Researcher: This site on the addiction module toxin RelE, from Desulfobacterales, mixes greasy side chains with charged ones across strands and loops. A binder has to cover the former without leaving the latter stripped of water and unpaired. Ours is a nanobody.

The target sequence: MTWTIKFIPKIKKELRRLDKKDAKALLDFLEKEVLPLENPRTLAIPLKKNLKEFWKFRVGDFRIIADIQDYELMILVVRVANRKNVYTKFQKPQKQTKLISFADLNKNH

The starting binder: QLQLVESGGGLVQAGGSMRLSCAASRNIEGLGRGWHRQAPGKQRELVAKIIYGWVRYADSVKGRFTISRDNTKNTVYLQMNSLKVEDTAVYYCAALDFQTEEGYWGQGTQVTVSS

Predicted starting complex, target first:
């Protein structure tokens, strides 16, 4: 089985708010510890309210929320946040509909 | 707080078409939106979901149903074509706000497909 990790476009902005060390640690965790797993849920806990496909990974002070999709073998990352980031700001709808990859997040190398 | 309001249900003959709408009370970028249904005596099942440009359908509706959204109206649609009697159910729209980790359901709309 080969899992794929994709990101909603908002993740690019969320990672840019972090210093580079933290952003790298989060991306390295996903690529090096989660992606190779036969069952990515091994490192995750379910999101509350029993939404069966949504899972949370904890990496230091950060959380990664993902939609783990067994039929597609896809882990869709939908949020990255510090565990203390409780304030939510609403944004205009994004016109971009395409999911993004690790390469899209690391374009500056 | 988020409110979801479904519309568009009713009675339709087999082979017919119907469009359901689900308006959200606020614009939520990155929100998982979807449709579920529950037939009498059965458990609620996913019909379709949309997260940004990624969509997924239940196998039983693939090719017949299309989910789409209009972010300017905060509305998600389910176009149902080639309807079958087994599509008869209460259809619920759903949303998950990933920032608050809260899920929301509409009140449901009845779809009845007659032969």
């Amino acid at each position: 089985m080969t899992w794929t990790i994709k990101f909603i476009p908002k993740i690019k902005k969320e990672l840019r708010r972090l210093d580079k060390k933290d952003a790298k640690a989060l991306l390295d965790f996903l690529e090096k510890e989660v992606l190779p797993l036969e069952n990515p849920r091994t490192l995750a806990i379910p999101l509350k309210k029993n939404l069966k496909e949504f899972w949370k990974f904890r990496v230091g002070d950060f959380r990664i929320i993902a939609d783990i999709q067994d039929y597609e073998l896809m882990i869709l990352v939908v949020r990255v946040a510090n565990r203390k980031n409780v304030y939510t700001k609403f944004q205009k709808p994004q016109k971009q509909t395409k999911l993004i990859s690790f390469a899209d997040l690391n374009k500056n190398h | 707080q988020l409110q979801l309001v479904e519309s568009g249900g009713g009675l339709v003959q087999a082979g017919g078409s119907m469009r359901l709408s689900c308006a959200a009370s606020r614009n939520i970028e990155g929100l998982g939106r979807g449709w579920h249904r529950q037939a009498p005596g059965k458990q609620r099942e996913l019909v379709a979901k949309i997260i940004y440009g990624w969509v997924r359908y239940a196998d039983s509706v693939k090719g017949r149903f299309t989910i789409s959204r209009d972010n300017t109206k905060n509305t998600v649609y389910l176009q149902m074509n080639s309807l079958k009697v087994e599509d008869t159910a209460v259809y619920y729209c759903a949303a998950l706000d990933f920032q608050t980790e809260e899920g929301y359901w509409g009140q449901g709309t009845q779809v009845t497909v007659s032969s």

Modeller: The structures and binding effects I describe are all computed, and none is a laboratory measurement. Numbering runs sequentially along each chain, with no antibody scheme.

Researcher: Is predicted binding lower or higher after p.Ile51Val, in the binder's CDR2?

Modeller: Neither; essentially the same. Ile51 rests against target Asp67 and Leu76, while the shorter valine meets target Phe54. Binder Lys49, Trp54 and Phe98 pick up contacts too, which may compensate. The starting design stays.

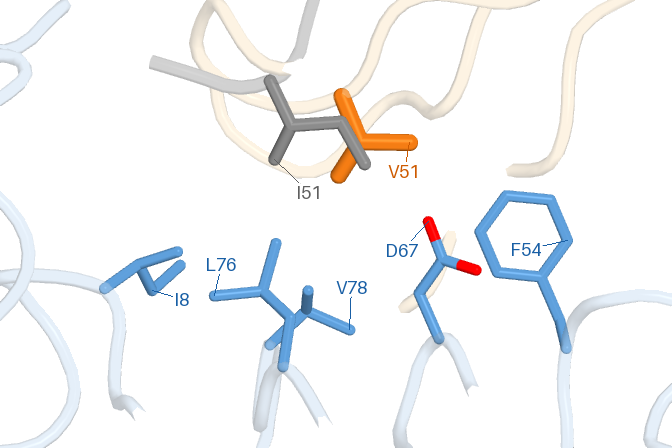
The p.Ile51Val swap, old side chain gray and new one orange, with target residues including Phe54, Asp67 and Leu76 in blue. Only one of the repeated predictions is pictured each time, with dashes for its possible hydrogen bonds; only those that persist from model to model count as bonds in the text.

Researcher: Say we put p.Asn27Asp into CDR1. Gain, loss or no real change?

Modeller: No real change is predicted. Asn27 only grazes target Phe90 and Pro93, and aspartate finds no lasting partner, so its charge seems to have little to act on. Asn27 stays.

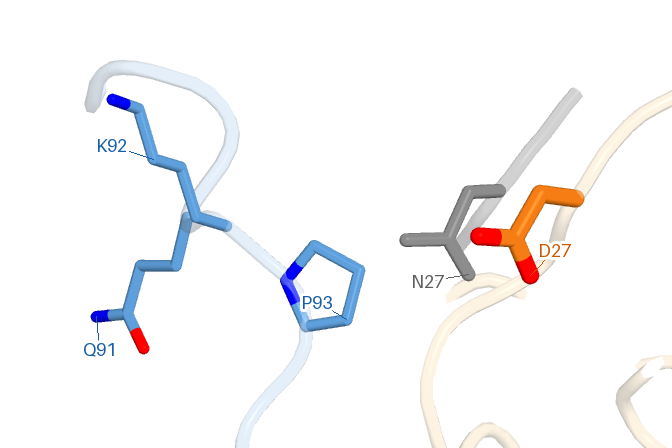
The p.Asn27Asp swap with target Gln91, Lys92 and Pro93.

Researcher: Is the CDR3 mutant p.Glu101Arg expected to keep, gain or lose binding?

Modeller: It is likely to lose binding. Glu101 forms a salt bridge with target Arg63 and lies against Ile65. The mutant cannot be placed reliably, so its contacts are unknown, but I infer that reversing the charge turns attraction to Arg63 into repulsion. Glu101 is kept.

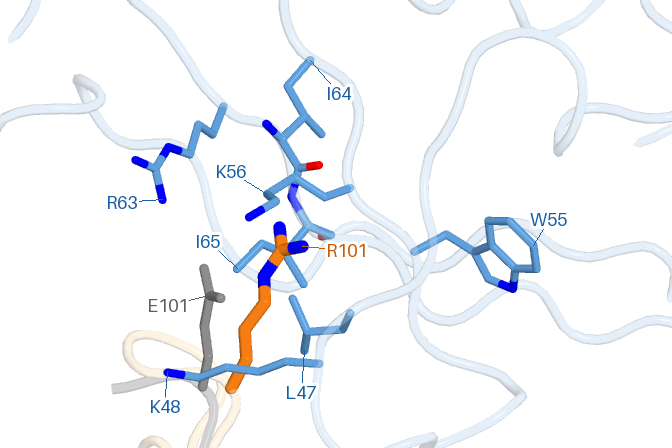
The p.Glu101Arg mutant laid onto the earlier design's pose, with target residues including Lys56, Arg63 and Ile65.

Researcher: In the model, does p.Arg56Asn in CDR2 tighten or loosen the complex?

Modeller: It tightens the modelled complex. Arg56 skims target Tyr71, and asparagine makes similarly faint contact with Gln69 and Glu72. Elsewhere, binder Glu101 gains a backbone hydrogen bond to target Lys48. Shedding a positive charge may help against so lysine-rich a target. This mutant becomes the best design so far.

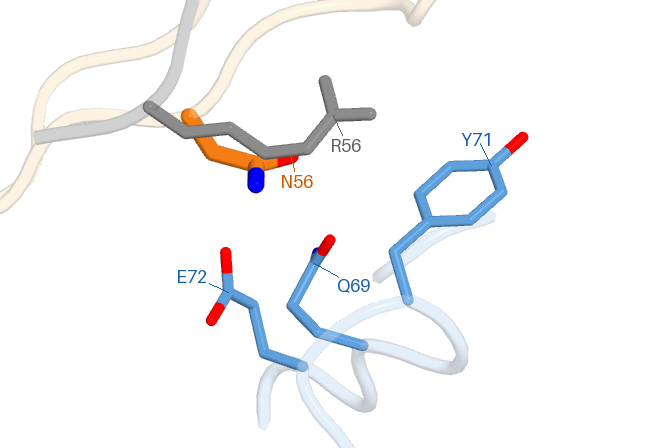
The p.Arg56Asn swap with target Gln69, Tyr71 and Glu72.

Researcher: Add p.Gly30Asp, in CDR1, to that design. Stronger binder, weaker binder or no change?

Modeller: Stronger, by prediction. Gly30 has no stable contact, and aspartate just reaches target Lys10. No salt bridge appears, though longer-range attraction between the opposite charges is plausible. Asp30 is carried forward.

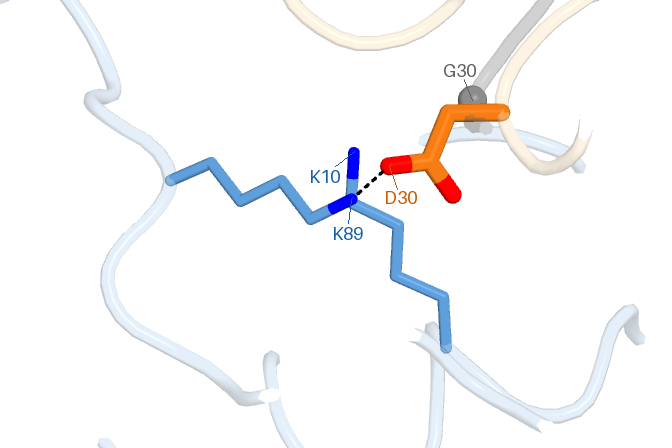
The p.Gly30Asp swap with target Lys10 and Lys89.

Researcher: Is computed binding lower or higher after p.Gly53Arg in CDR2?

Modeller: Lower. Arginine settles against target Thr97, which glycine hardly reaches, but binder Trp54 loses its packing with target Gln69, and binder Phe98 with target Ile8. The added bulk may disturb the fit, and the positive charge may be unwelcome. Gly53 stays.

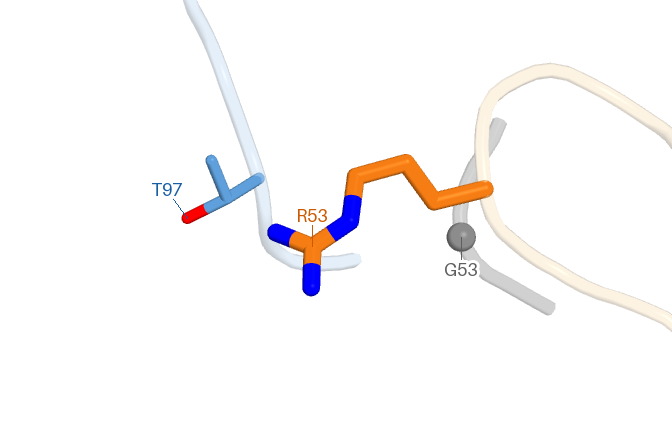
The p.Gly53Arg swap with target Thr97.

Researcher: Suppose we make p.Arg33Met in CDR1. Gain, loss or no real change?

Modeller: A predicted gain. Neither side chain holds a contact with the target, so contacts don't explain it. Methionine might help by removing a positive charge or by supporting the binder's own loop. It joins Asp30 and Asn56 in the best design so far.

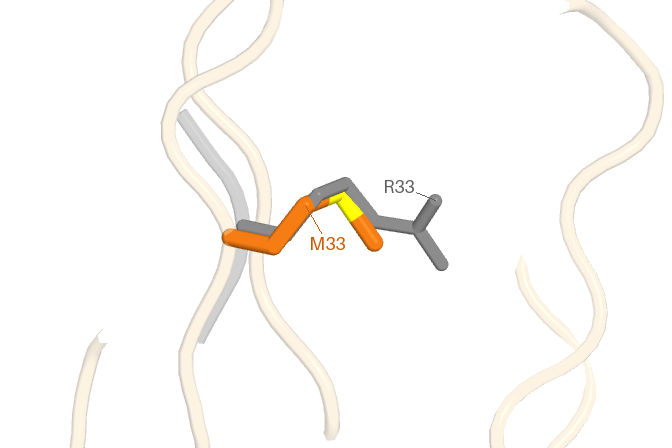
The p.Arg33Met swap, with no target residue close enough to be drawn.

Researcher: Should the CDR2 mutant p.Trp54Leu keep, gain or lose binding?

Modeller: It is expected to keep it. Trp54 spreads across target Gln69, Glu72, Met74, Leu76 and Leu99, whereas leucine only brushes most of that patch. A broad contact is apparently not always an essential one. With no advantage to the swap, Trp54 remains.

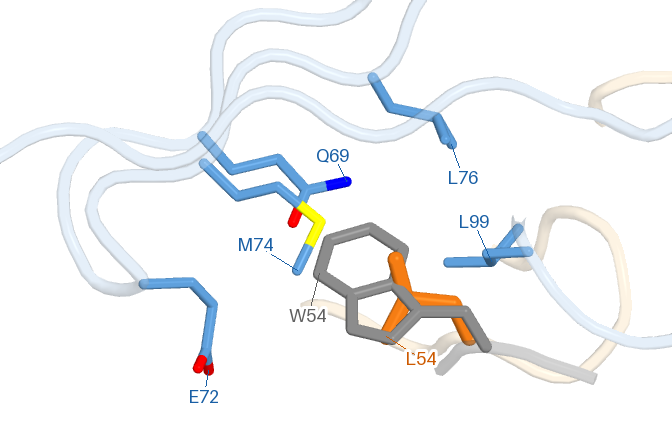
The p.Trp54Leu swap with target Gln69, Glu72, Met74, Leu76 and Leu99.

Researcher: Does p.Gly103Phe in CDR3 tighten or loosen the complex?

Modeller: Neither; modelled binding is about the same. The ring turns a glancing contact with target Leu51 into real packing. However, binder Leu96, Phe98 and Trp105 lose their packing against target Leu51, Phe54 and Asn50, respectively. The changes seem to cancel, and Gly103 stays.

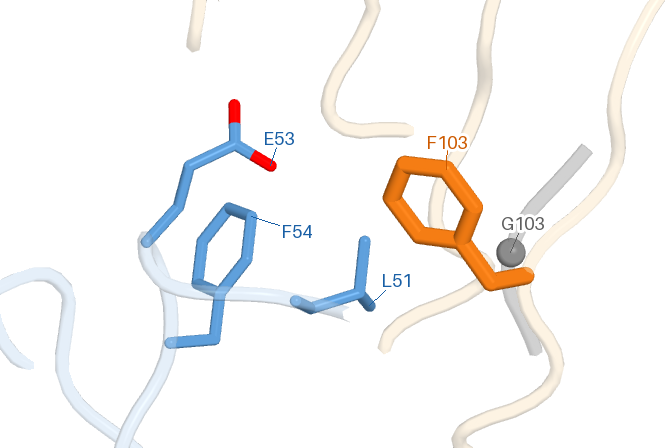
The p.Gly103Phe swap with target Leu51, Glu53 and Phe54.

Researcher: Where does p.Gln99Asp in CDR3 belong: stronger, weaker or no change?

Modeller: Stronger, as computed. Aspartate keeps glutamine's backbone hydrogen bond to target Arg79 and adds salt bridges with Lys10 and Arg79. Those presumably outweigh the like charge of target Glu14 nearby. Binder Leu46 also gains contact with target Lys52. Asp99 enters the best design so far.

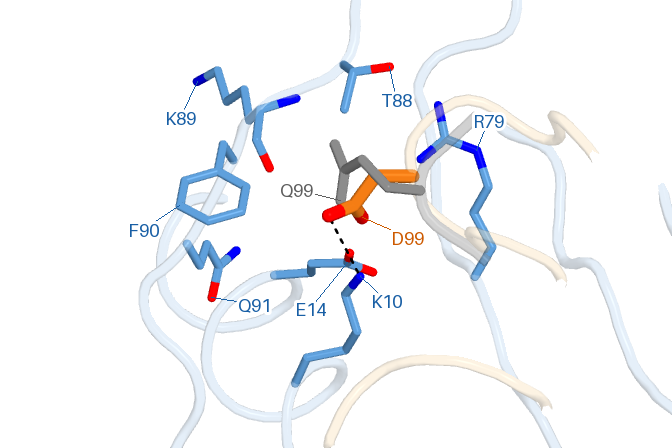
The p.Gln99Asp swap with target residues including Lys10, Glu14 and Arg79.

Researcher: Is predicted binding lower or higher after p.Asp99Glu at that same position?

Modeller: Essentially the same. The longer acid still pairs with target Lys10 and remains near Glu14, but it now leans on Arg79 without the salt bridge or backbone bond. Binder Phe98 loses its own backbone bond to Arg79 and gains packing with target Ile65. Either acid appears to serve, and Asp99 is retained.

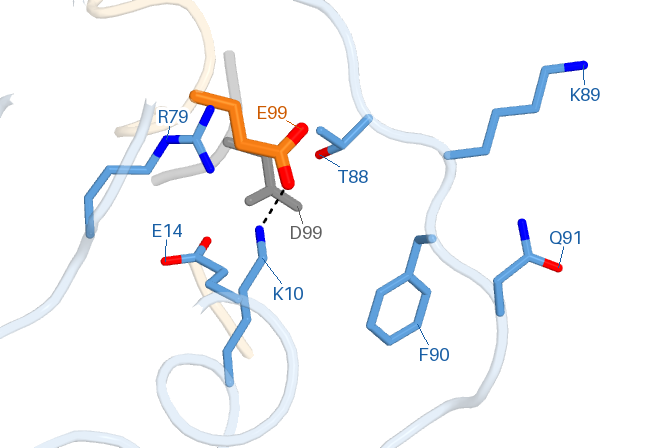
The p.Asp99Glu swap with target residues including Lys10, Glu14 and Arg79.

Researcher: Say we introduce p.Leu96Met in CDR3. Gain, loss or no real change?

Modeller: A predicted loss. Leu96 nestles among target Lys49, Leu51 and Phe54, and methionine keeps only the contacts with Leu51 and Phe54. Both side chains are hydrophobic, so leucine's branched shape probably fits better than a flexible, unbranched chain. Leu96 stays.

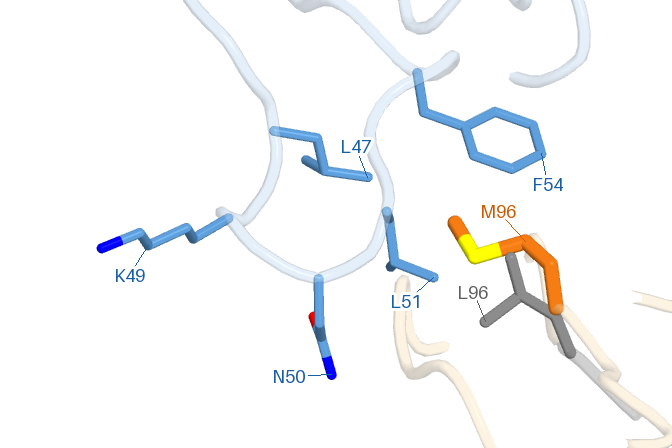
The p.Leu96Met swap with target residues including Lys49, Leu51 and Phe54.

Researcher: Is p.Tyr52Val in CDR2 expected to keep, gain or lose binding?

Modeller: It is likely to keep it. Tyr52 covers target Ile8, Pro9, Thr97 and Leu99, and valine holds all but Leu99. Binder Phe98 gains packing with target Ile65, while binder Asn56 loses it with target Gln69. A small nonpolar group seems sufficient here, though no better, so Tyr52 remains.

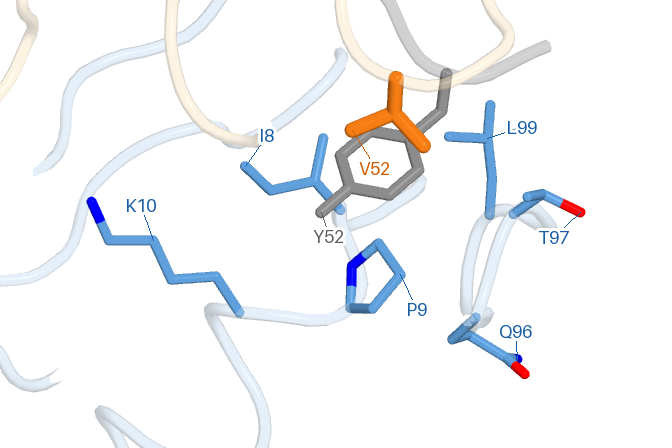
The p.Tyr52Val swap with target residues including Ile8, Pro9, Thr97 and Leu99.

Researcher: In the model, does p.Gly34Asn in CDR1 tighten or loosen the complex?

Modeller: It loosens the modelled complex greatly. Gly34 lightly touches target Leu51. Asparagine makes a hydrogen bond to target Glu53, but the bonds from binder His36 to the target Asn50 backbone and from binder Asn56 to target Gln69 disappear. Binder Leu46 also leaves target Lys52. I infer there is little room for a side chain here. Gly34 is kept.

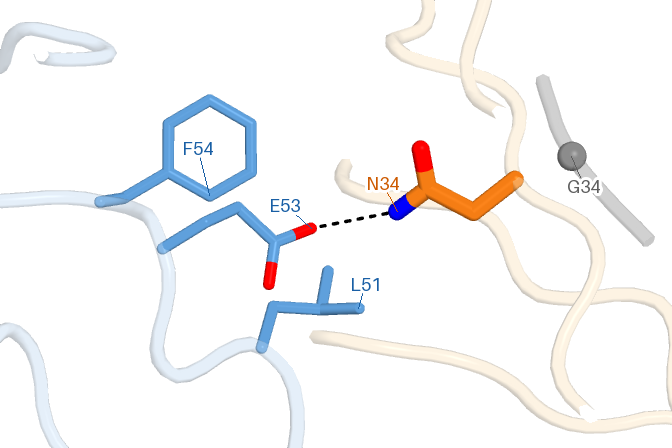
The p.Gly34Asn swap with target Leu51, Glu53 and Phe54.

Researcher: How would you sort p.Asn56Arg, which restores the starting CDR2 residue: stronger, weaker or no change?

Modeller: Weaker, by prediction. In this background both residues lie against target Gln69 and hydrogen-bond to it, so the contacts don't account for the difference. The result agrees with the forward swap and again suggests a cost to positive charge here. Asn56 stays.

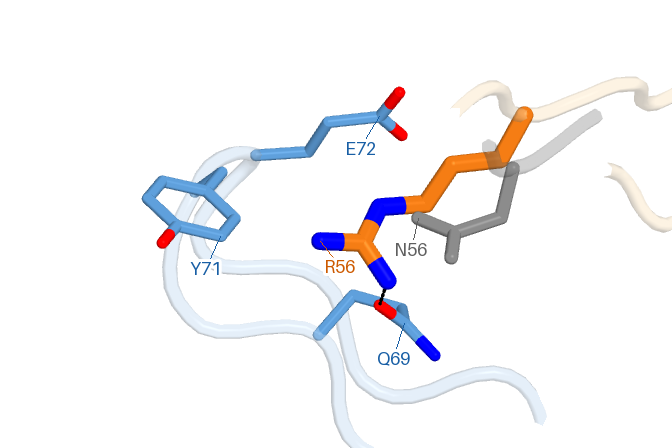
The p.Asn56Arg swap with target Gln69, Tyr71 and Glu72.

Researcher: Is computed binding lower or higher after p.Ala94Pro, at the base of CDR3?

Modeller: Lower. Alanine grazes target Asn50 and Leu51, and proline presses on Leu51. New packing appears at target Leu47, Asp67 and Tyr71, but binder His36 and Asn56 lose their hydrogen bonds and binder Leu46 loses target Lys52. Proline restricts the backbone and lacks an amide hydrogen, which may distort the loop's footing. Ala94 remains.

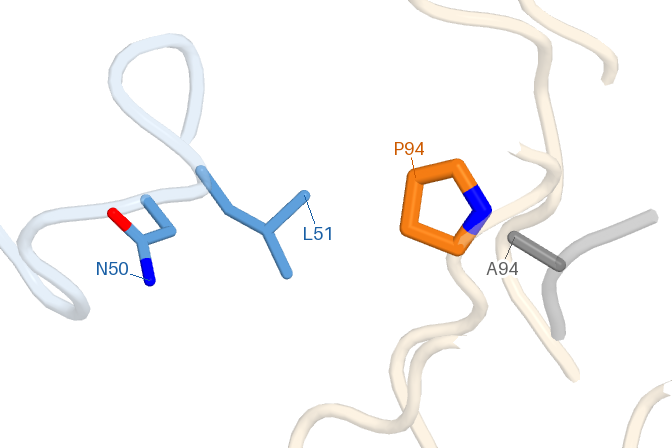
The p.Ala94Pro swap with target Asn50 and Leu51.

Researcher: Suppose we put p.Leu96Val into CDR3. Gain, loss or no real change?

Modeller: A large predicted loss. Like methionine, valine keeps target Leu51 and Phe54 but misses Lys49. In addition, binder His36, Leu46 and Asn56 lose contacts with target Asn50, Lys52 and Gln69, respectively, although binder Ile51 gains target Asp67. Valine is shorter and branches nearer the backbone, so the surrounding interface may have to adjust. Leu96 is kept.

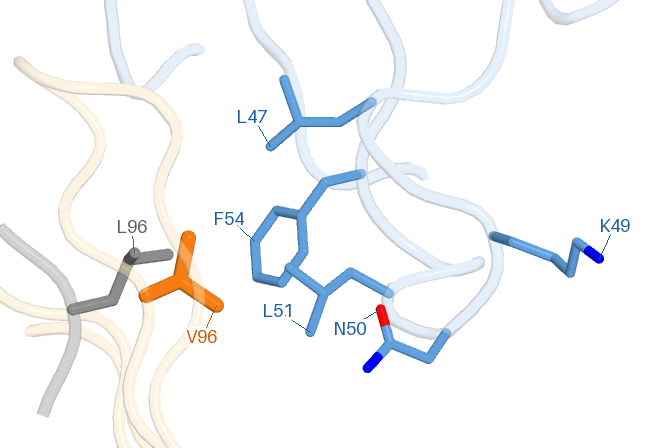
The p.Leu96Val swap with target residues including Lys49, Leu51 and Phe54.

Researcher: Should the CDR2 mutant p.Tyr52Glu keep, gain or lose binding?

Modeller: It is expected to lose binding. Glutamate lies against target Ile8 and Lys10, giving up Pro9, Thr97 and Leu99, and the binder shifts position. Salt bridges form from binder Asp30 to target Lys10 and from binder Lys49 to target Glu53, but binder His36, Leu46 and Trp54 all lose contacts. Since valine is tolerated, the likely trouble is a charge on a largely nonpolar patch. Tyr52 stays.

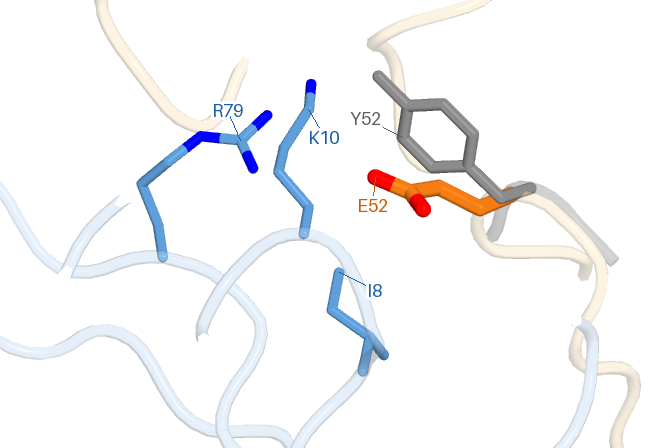
The p.Tyr52Glu swap, with the old binder laid onto the new pose beside target Ile8, Lys10 and Arg79.

Researcher: Which design is best overall?

Modeller: The one carrying p.Gly30Asp/p.Arg33Met/p.Arg56Asn/p.Gln99Asp. It is predicted to bind far better than the start, with moderate confidence in the modelled interface.

Its sequence: QLQLVESGGGLVQAGGSMRLSCAASRNIEDLGMGWHRQAPGKQRELVAKIIYGWVNYADSVKGRFTISRDNTKNTVYLQMNSLKVEDTAVYYCAALDFDTEEGYWGQGTQVTVSS

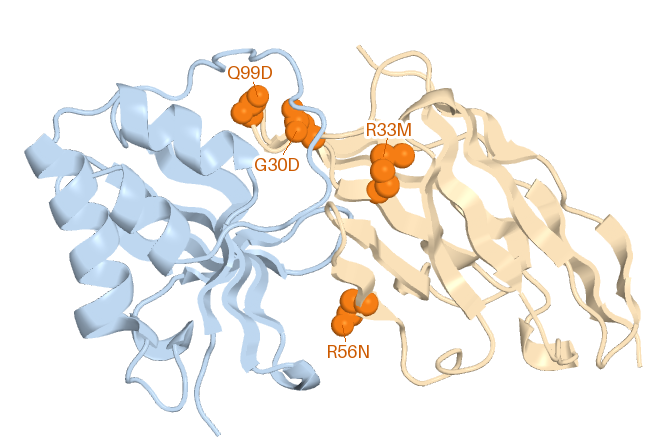
The whole final complex, target pale blue and binder pale orange, with side chains that differ from the start as orange spheres.

Researcher: What does this target want from a binder?

Modeller: The predictions favor a CDR3 that combines acids with well-fitted hydrophobic groups. Binder position 99 takes either acid near target Lys10 and Arg79, and binder Glu101 pairs with target Arg63 and Arg79. Position 96 prefers leucine against target Lys49, Leu51 and Phe54. Beside it, binder Phe98 covers target Phe54 and Val78, though no swap tests its importance.

CDR2 is more forgiving about nonpolar size, accepting valine at 51 or 52 or leucine at 54. The models also favor aspartate at binder position 30, and neutral methionine at 33 and asparagine at 56 over arginine. Negative charge still needs the right setting, since it adds nothing at 27 and is disfavored at 52.

The predictions argue against arginine at 53 or 101, replacing Gly34 with something as large as asparagine, and proline at 94. Several of the poorer mutants gain a contact while losing the hold of framework His36 and Leu46 on the target's Asn50 to Lys52 loop, so weigh each new contact against what it displaces.